Substitutions in a nanobody designed against an actinomycete CGNR zinc finger protein

The target is a zinc finger CGNR domain-containing protein from Actinomycetes, or possibly one domain of it: MTGQWVDGHDGGRRLFEAGAPSLDFAATAPGGLGDTGGELLATATTLDAWLAERHPQLTITPASEGDLRDARLLREAIDRLARARADHDPLEPDDIDTVNLYAASPDIPPALDGGRRQAGAGRIRVAQALSALARDAVEVLAADDADRIRRCAADDCRTVYRDTSRTGSRRWCSMQRCGNRAKVRAHRARTRTEAS

The starting binder is a 124-residue nanobody (VHH): DVQLVESGGGLVHPGGSLRLSCAASGRNFRIFNFGWFRQAPGKDREFVAAIRGDEGTTYYADSVQGRFTISRDNDKNSVYLQMNSLKPEDTAVYYCAAGYIYHTGVRPEDFNYWGRGTQVTVSS

In silico complex, binder last:
Amino acid sequence: MTGQWVDGHDGGRRLFEAGAPSLDFAATAPGGLGDTGGELLATATTLDAWLAERHPQLTITPASEGDLRDARLLREAIDRLARARADHDPLEPDDIDTVNLYAASPDIPPALDGGRRQAGAGRIRVAQALSALARDAVEVLAADDADRIRRCAADDCRTVYRDTSRTGSRRWCSMQRCGNRAKVRAHRARTRTEAS
Amino acid sequence: DVQLVESGGGLVHPGGSLRLSCAASGRNFRIFNFGWFRQAPGKDREFVAAIRGDEGTTYYADSVQGRFTISRDNDKNSVYLQMNSLKPEDTAVYYCAAGYIYHTGVRPEDFNYWGRGTQVTVSS
């Protein structure tokens, strides 16, 4: 599971899964899922927490202020590219360059458990986690099924997701929040029309 | 992972005081918000108090505001709930909970890890 729990409009908490780790990362930006409207990665420590939840078997070196700035820059580039893909617009070369820059750095290598000469085993730097997110973004944006990258159908939600459903029919970033709210609005609109 | 162990529960007369402790072990203590929840028999688990890890802001349920104080000690990796002016309706199992600090709410879903609970009984 690569999603994150976020606040919803109805006061409930929703599990958000954008369909890819890089899109989950993009959704932490202001205007993402839920009614927070604010920055989920407000401090270096919130970045540490967000990454730690997604890497439960690793210890992450605490993020510097520079790591936080890097994370936000990468996140914004991914978000703009994903929106452009969803809108069938050209991808901005500066954003492509940003994602490629972070993807070029070492990511999180696979490892076997139980070795004896593992100084720093099970530990990663924030830059390695950012590289993994950037590499995921490259794969998601270049995939044959990139037409499944979509904007949430709710008019008050700016989240971009990848539809991983079998039929390709997902219209909202979260049915529990955005889908239900859209269905309630459609019902109320029909009720008003019938009453006229 | 983080493990949470509550202690300090017991039997107390109305108007009395108790101090609950929650020892946290495992991951870096500072990346978590902490909360106390309680559950009386036959009732849903309810929020009591929370303290944020980043700036230490505290939140309280209306029913305990002014009577209970949550605090944390980052050196001892511990969270406390000072409970004063206890009432029979405070009788419940009290749970310590930890949620990653980027979670903004105080509902049970905002917390990833839970202790096993400690019983508080307020009776004559």

Residues are numbered sequentially along each chain, not by an antibody scheme. The site spans two parts of the target: a helical face that includes Thr45, Thr46, Ala49, Trp50, Glu53 and Arg54, and a strand-and-loop segment running from Gln4 to Arg13. In the starting design, binder CDR3 residues Tyr100, Ile101 and Tyr102 lie against the helix, as do Arg30 and Ile31 of CDR1. Further along CDR3, Arg107, Glu109 and Asp110 meet the strand-and-loop segment.

All structures, and all judgments of whether binding rises, falls or holds, come from computation rather than measurement. Each variant is built on and compared with the parent, the best design up to that point. All substitutions are in the binder.

(1) The substitution p.Asp110Asn, in CDR3, gives higher predicted affinity. Asp110 forms a salt bridge with target Arg13 but also lies near the like charge of target Asp7. Neutral Asn gives up the bridge and hydrogen-bonds to the backbone of target Gly12. Elsewhere, binder Arg107 gains a hydrogen bond to the target Asp10 backbone, while binder His103 loses its contact with Arg13. Relief of repulsion probably outweighs the lost ion pair. This variant becomes the parent.

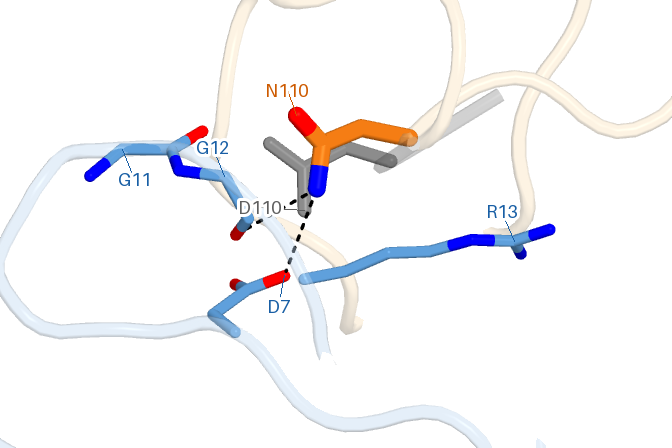
Binder p.Asp110Asn beside target Asp7, Gly11, Gly12 and Arg13, with the old side chain gray, the new one orange and target residues blue. Here and below, any dashes link polar atoms that lie close in one sampled model; the text goes by what most predictions agree on, which may be fewer bonds.

(2) With p.Asp54Glu, in CDR2, predicted affinity is higher. Asp54 has no lasting contact with the target, whereas Glu54 packs against and hydrogen-bonds to target Thr43 and Thr45. The charge is unchanged, so the extra methylene probably helps by bringing the carboxylate within reach of the threonines. Glu54 is carried forward.

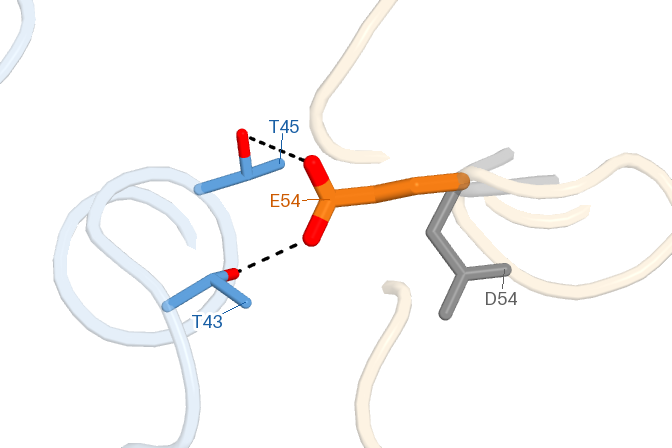
Binder p.Asp54Glu with target Thr43 and Thr45.

(3) For p.Tyr100Asp, in CDR3, predicted affinity is much lower. The parent's tyrosine rests on Ala49, Ala52 and Glu53 of the target helix, but the variant cannot be placed on the target with confidence. Losing the ring and setting a carboxylate near Glu53 are both plausible causes. Tyr100 stays.

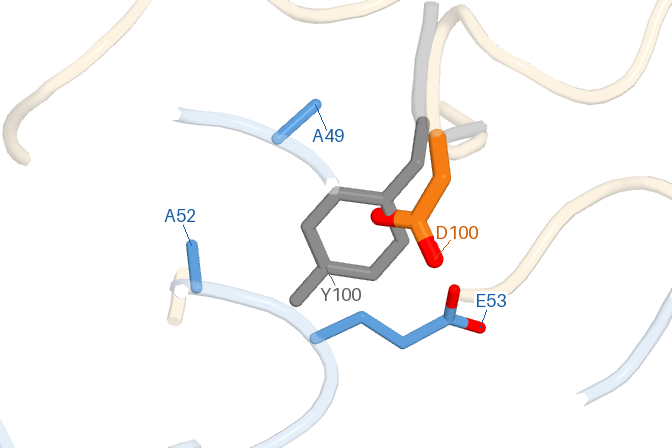
Binder p.Tyr100Asp, laid onto the parent's pose, with target Ala49, Ala52 and Glu53.

(4) The p.Tyr100Val variant has far lower predicted affinity, and its binding mode is uncertain. Valine is uncharged and hydrophobic, so repulsion cannot account for this loss. Its short, branched side chain is probably unable to cover the helical surface that the ring spans. The parent is kept.

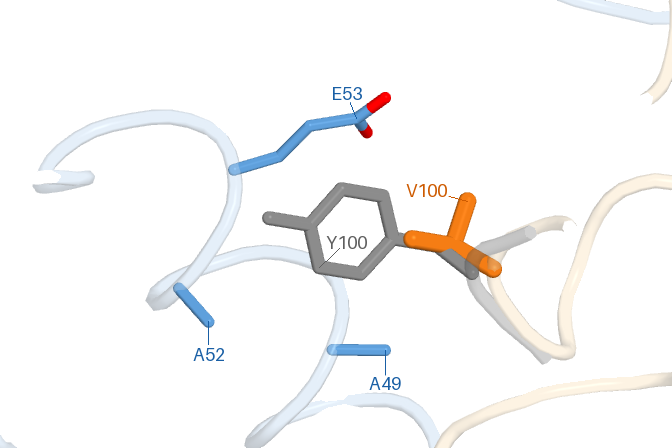
Binder p.Tyr100Val with target Ala49, Ala52 and Glu53.

(5) Together, p.Arg52Leu + p.Asn112Asp yield higher predicted affinity. Binder position 52, in CDR2, makes no persistent target contact with either side chain. In CDR3, Asn112 hydrogen-bonds to target Glu53, whereas Asp112 forms a salt bridge with target Arg13 while sitting close to Glu53's negative charge. Binder Asp1 also gains a backbone hydrogen bond with target Pro56. The new ion pair may contribute, but neither substitution is tested alone, so the credit cannot be assigned. Both enter the parent.

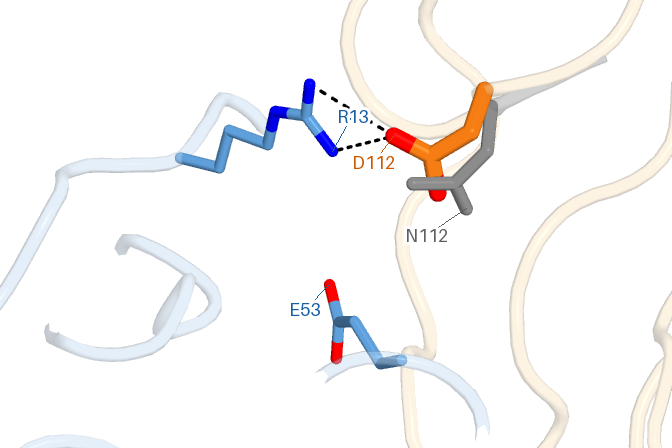
Binder p.Asn112Asp with target Arg13 and Glu53.

(6) Introducing p.Ile31Pro into CDR1 leaves predicted affinity much lower. Both residues pack against target Asp48 and Ala49, so the contacts do not explain the drop. Proline restricts the backbone and lacks an amide hydrogen, which may disturb the loop's shape. Ile31 is retained.

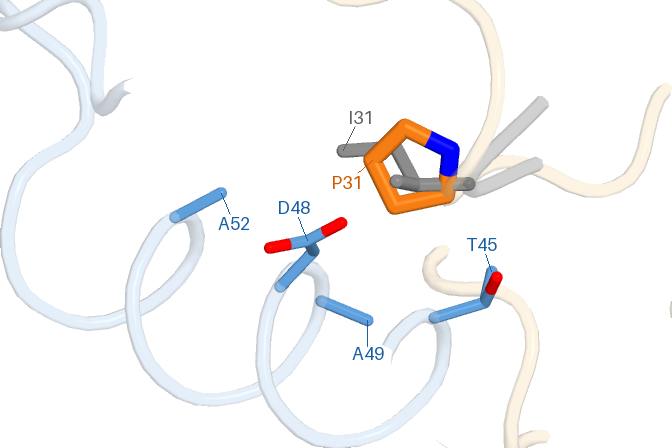
Binder p.Ile31Pro with target Thr45, Asp48, Ala49 and Ala52.

(7) After p.Arg107Lys, in CDR3, predicted affinity is essentially unchanged. Lysine preserves the hydrogen bond to the target Asp10 backbone and the packing on target Gly11, though not that on Gly12. Either long, positively charged donor appears to suit this loop. With no clear gain, the parent keeps Arg107.

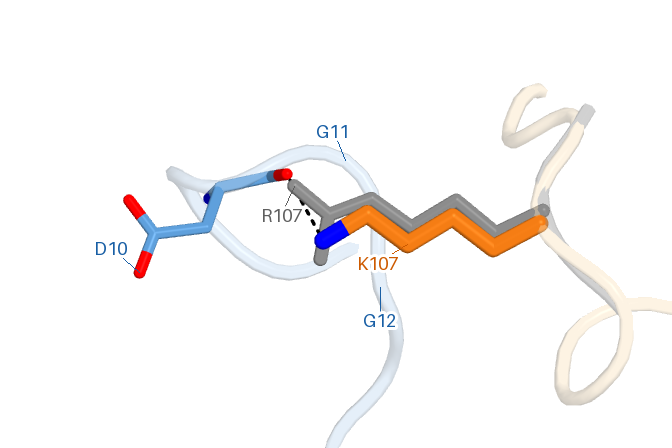
Binder p.Arg107Lys with target Asp10, Gly11 and Gly12.

(8) The substitution p.Arg30Lys, in CDR1, leaves predicted affinity about the same. Arg30 lost its salt bridge to target Asp48 in variant 1 and now only grazes target Thr45, as does lysine. The bond between binder Asp1 and target Pro56 disappears at no evident cost. Position 30 seems peripheral, and Arg30 remains.

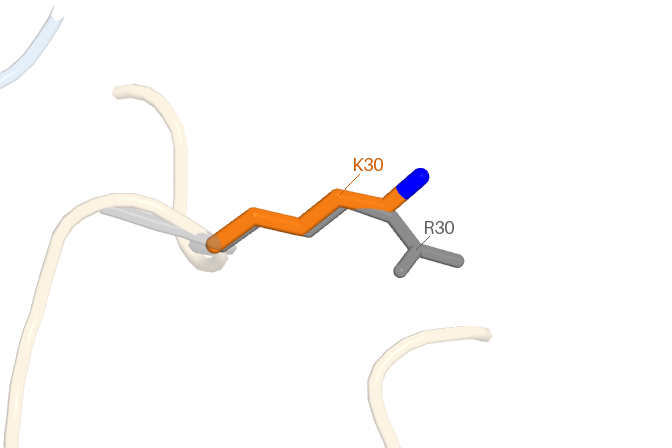
Binder p.Arg30Lys, with no target residue near enough to be drawn.

(9) With p.Tyr100Trp, predicted affinity is lower, though the loss is smaller than with Asp or Val. The indole packs on the same target residues as tyrosine: Ala49, Ala52 and Glu53. An aromatic face thus seems to preserve much of the interaction, while the bulkier ring may fit less well. The contacts alone do not show why, and Tyr100 is kept.

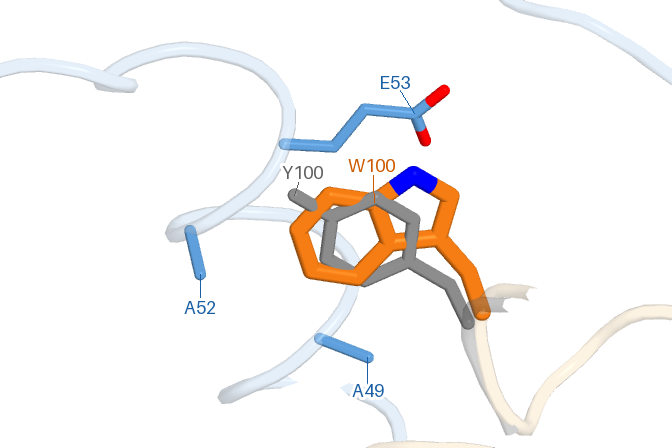
Binder p.Tyr100Trp with target Ala49, Ala52 and Glu53.

(10) For p.Tyr100Arg, predicted affinity is far lower, and no reliable model of the complex emerges. Arginine could in principle pair with target Glu53, but a flexible, charged chain is probably a poor replacement for a flat ring lying over target Ala49 and Ala52. The parent is unchanged.

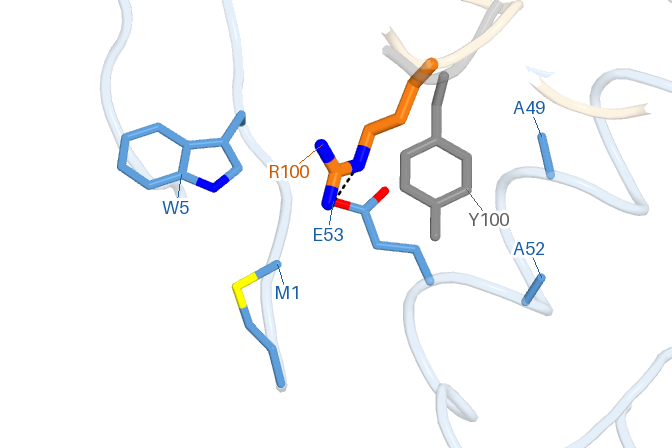
Binder p.Tyr100Arg with target Met1, Trp5, Ala49, Ala52 and Glu53.

(11) The p.Asp112Phe variant has lower predicted affinity. Phenylalanine packs against target Trp5 and Arg13 and removes the like-charge pairing with target Glu53, but it forfeits the salt bridge to Arg13. At this position the ion pair appears to be worth more than the added packing, so Asp112 stays.

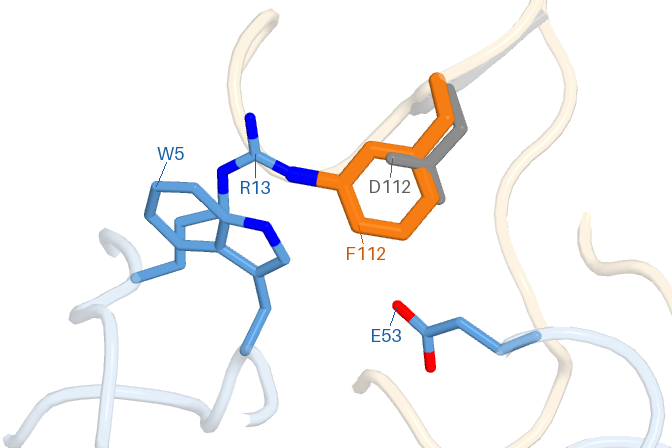
Binder p.Asp112Phe with target Trp5, Arg13 and Glu53.

(12) Introducing p.Asn110Trp makes predicted affinity higher. In place of the asparagine's hydrogen bond to the target Gly12 backbone, tryptophan bonds to the Gly11 backbone and packs across target Trp5, Val6, Asp7, Gly12 and Arg13. Binder His103 loses its contacts with Trp5 and Asp7, while binder Ile101 and Glu109 regain packing on target Thr46 and Arg13, respectively. The indole probably helps by covering a broad surface while, like Asn, placing no negative charge beside Asp7. This variant becomes the parent.

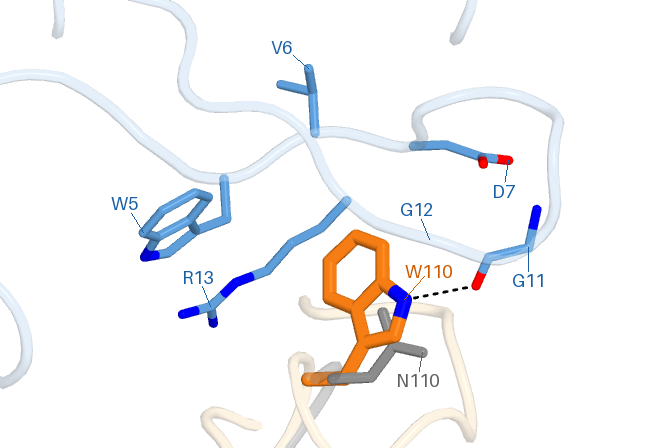
Binder p.Asn110Trp with target Trp5, Val6, Asp7, Gly11, Gly12 and Arg13.

(13) With p.Gly26Leu, in CDR1, predicted affinity is much lower. Neither residue is in sustained contact with the target, and the only contact change, binder His103 packing on target Trp5, does not explain the loss. Glycine may permit a backbone conformation that CDR1 needs and that other residues adopt less readily. Gly26 is retained.

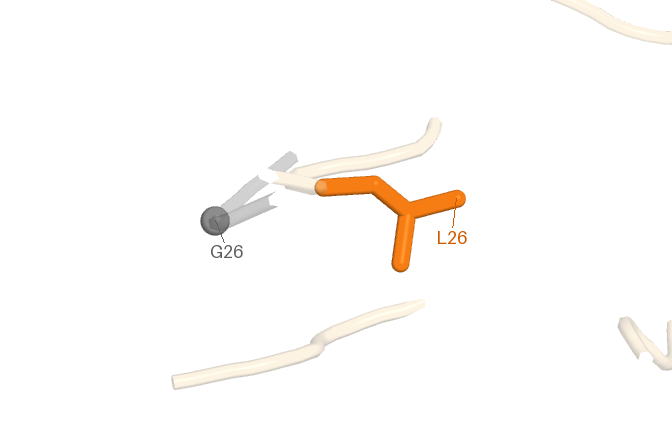
Binder p.Gly26Leu, with the parent laid onto the new pose and no target residue near enough to be drawn.

(14) The pair p.Gly26Glu + p.Asp112Glu gives lower predicted affinity. Position 26 still makes no stable contact. Glu112 loses the salt bridge to target Arg13 yet remains near target Glu53, and binder Trp110 loses its hydrogen bond to target Gly11. The missing ion pair, the loss of glycine or both could be responsible. Neither substitution is kept.

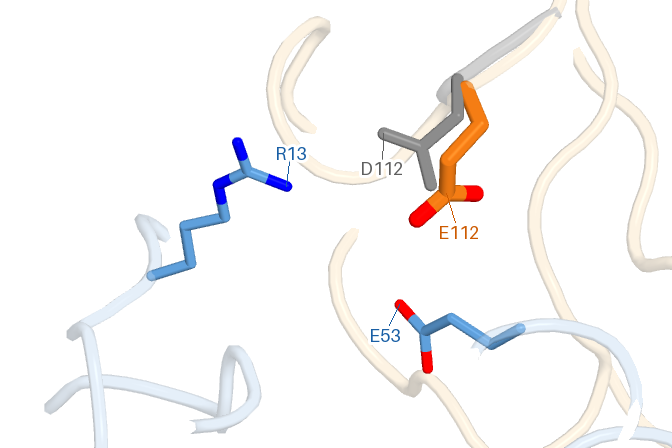
Binder p.Asp112Glu with target Arg13 and Glu53.

(15) For p.Tyr102His, in CDR3, predicted affinity is far lower, and the variant has no dependable placement on the target. Tyr102 packs against target Leu40, Thr46, Ala49 and Trp50 and hydrogen-bonds to target Glu53. The smaller, more polar histidine probably cannot fill this largely nonpolar site and reach the carboxylate as well. Tyr102 stays.

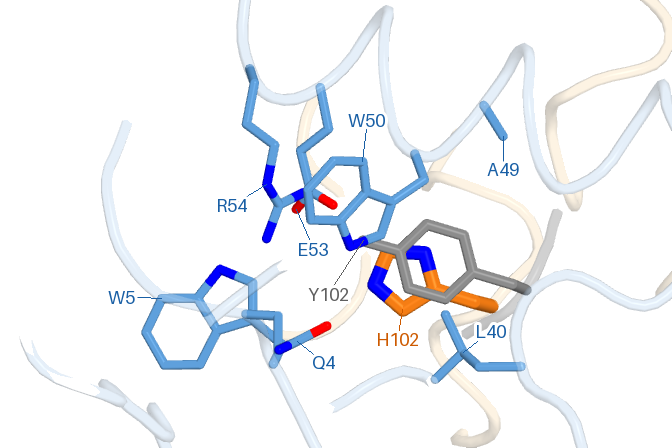
Binder p.Tyr102His, laid onto the parent's pose, with target Gln4, Trp5, Leu40, Ala49, Trp50, Glu53 and Arg54.

(16) The substitution p.Tyr100Leu results in much lower predicted affinity. Leucine still packs on target Ala49 and Glu53 but no longer reaches Ala52, and binder Trp110 loses its bond to target Gly11. Taken with the Asp, Val, Arg and Trp variants, this suggests that the position needs a broad aromatic face and that hydrophobicity alone is insufficient. The parent is kept.

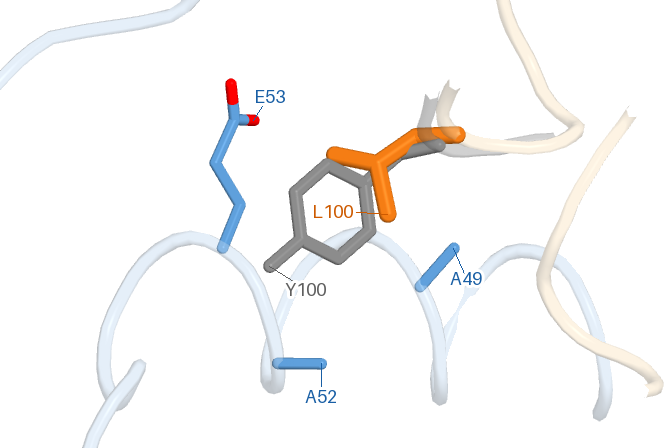
Binder p.Tyr100Leu with target Ala49, Ala52 and Glu53.

(17) Combining p.Glu54Gly + p.Glu109Trp leaves predicted affinity far lower. Gly54 loses the hydrogen bonds and packing with target Thr43 and Thr45. In CDR3, Trp109 keeps the glutamate's contacts with target Gly12 and Arg13, adds packing on Gly11 and bonds to the Gly12 backbone. However, binder Arg107 and Trp110 lose their hydrogen bonds to that same loop, which suggests crowding. Variant 2 makes the loss of Glu54 a plausible contributor too, but the effects are not separated. Neither substitution is carried forward.

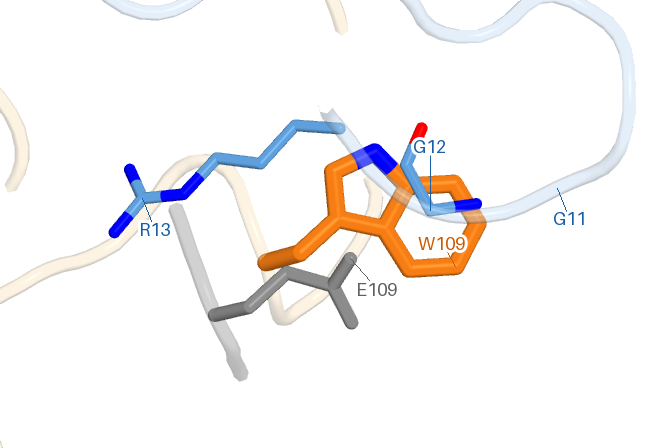
Binder p.Glu109Trp with target Gly11, Gly12 and Arg13.

The best design overall is variant 12, which differs from the start by p.Arg52Leu + p.Asp54Glu + p.Asp110Trp + p.Asn112Asp. Its predicted affinity is much higher than that of the starting design, and its interface is modelled with confidence.

Its sequence is: DVQLVESGGGLVHPGGSLRLSCAASGRNFRIFNFGWFRQAPGKDREFVAAILGEEGTTYYADSVQGRFTISRDNDKNSVYLQMNSLKPEDTAVYYCAAGYIYHTGVRPEWFDYWGRGTQVTVSS

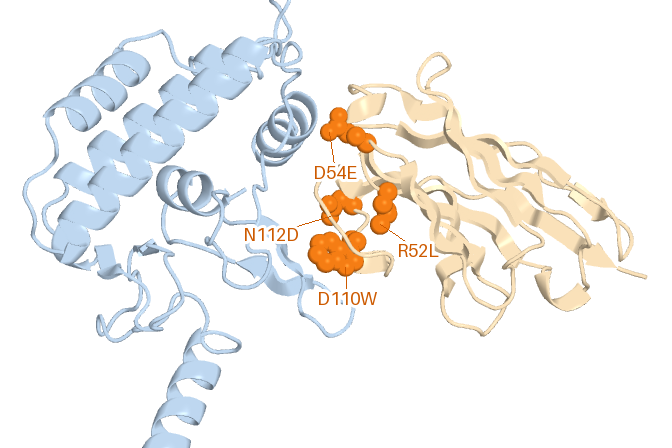
The final complex, with the target pale blue, the binder pale orange and the side chains that differ from the start shown as orange spheres.

On the target helix, the predictions favor tyrosines at binder positions 100 and 102, the first lying over Ala49, Ala52 and Glu53, and the second packing against Leu40, Thr46, Ala49 and Trp50 while bonding to Glu53. Binder Ile31 and Ile101 add flanking packing, although Ile101 is never varied. At binder position 54, glutamate is preferred to aspartate, apparently because it reaches target Thr43 and Thr45.

On the strand-and-loop segment, the predictions favor a large, neutral tryptophan at binder position 110 and an aspartate at 112 that pairs with target Arg13. Either Arg or Lys at binder position 107 can bond to the target Asp10 backbone, and binder Glu109 contacts Arg13 through packing and a backbone hydrogen bond.

The predictions disfavor non-aromatic residues at binder position 100 and, less strongly, tryptophan there. They also argue against histidine at 102, negative charge at 110, phenylalanine at 112, proline at 31 and replacement of Gly26, even though that glycine lies outside the interface.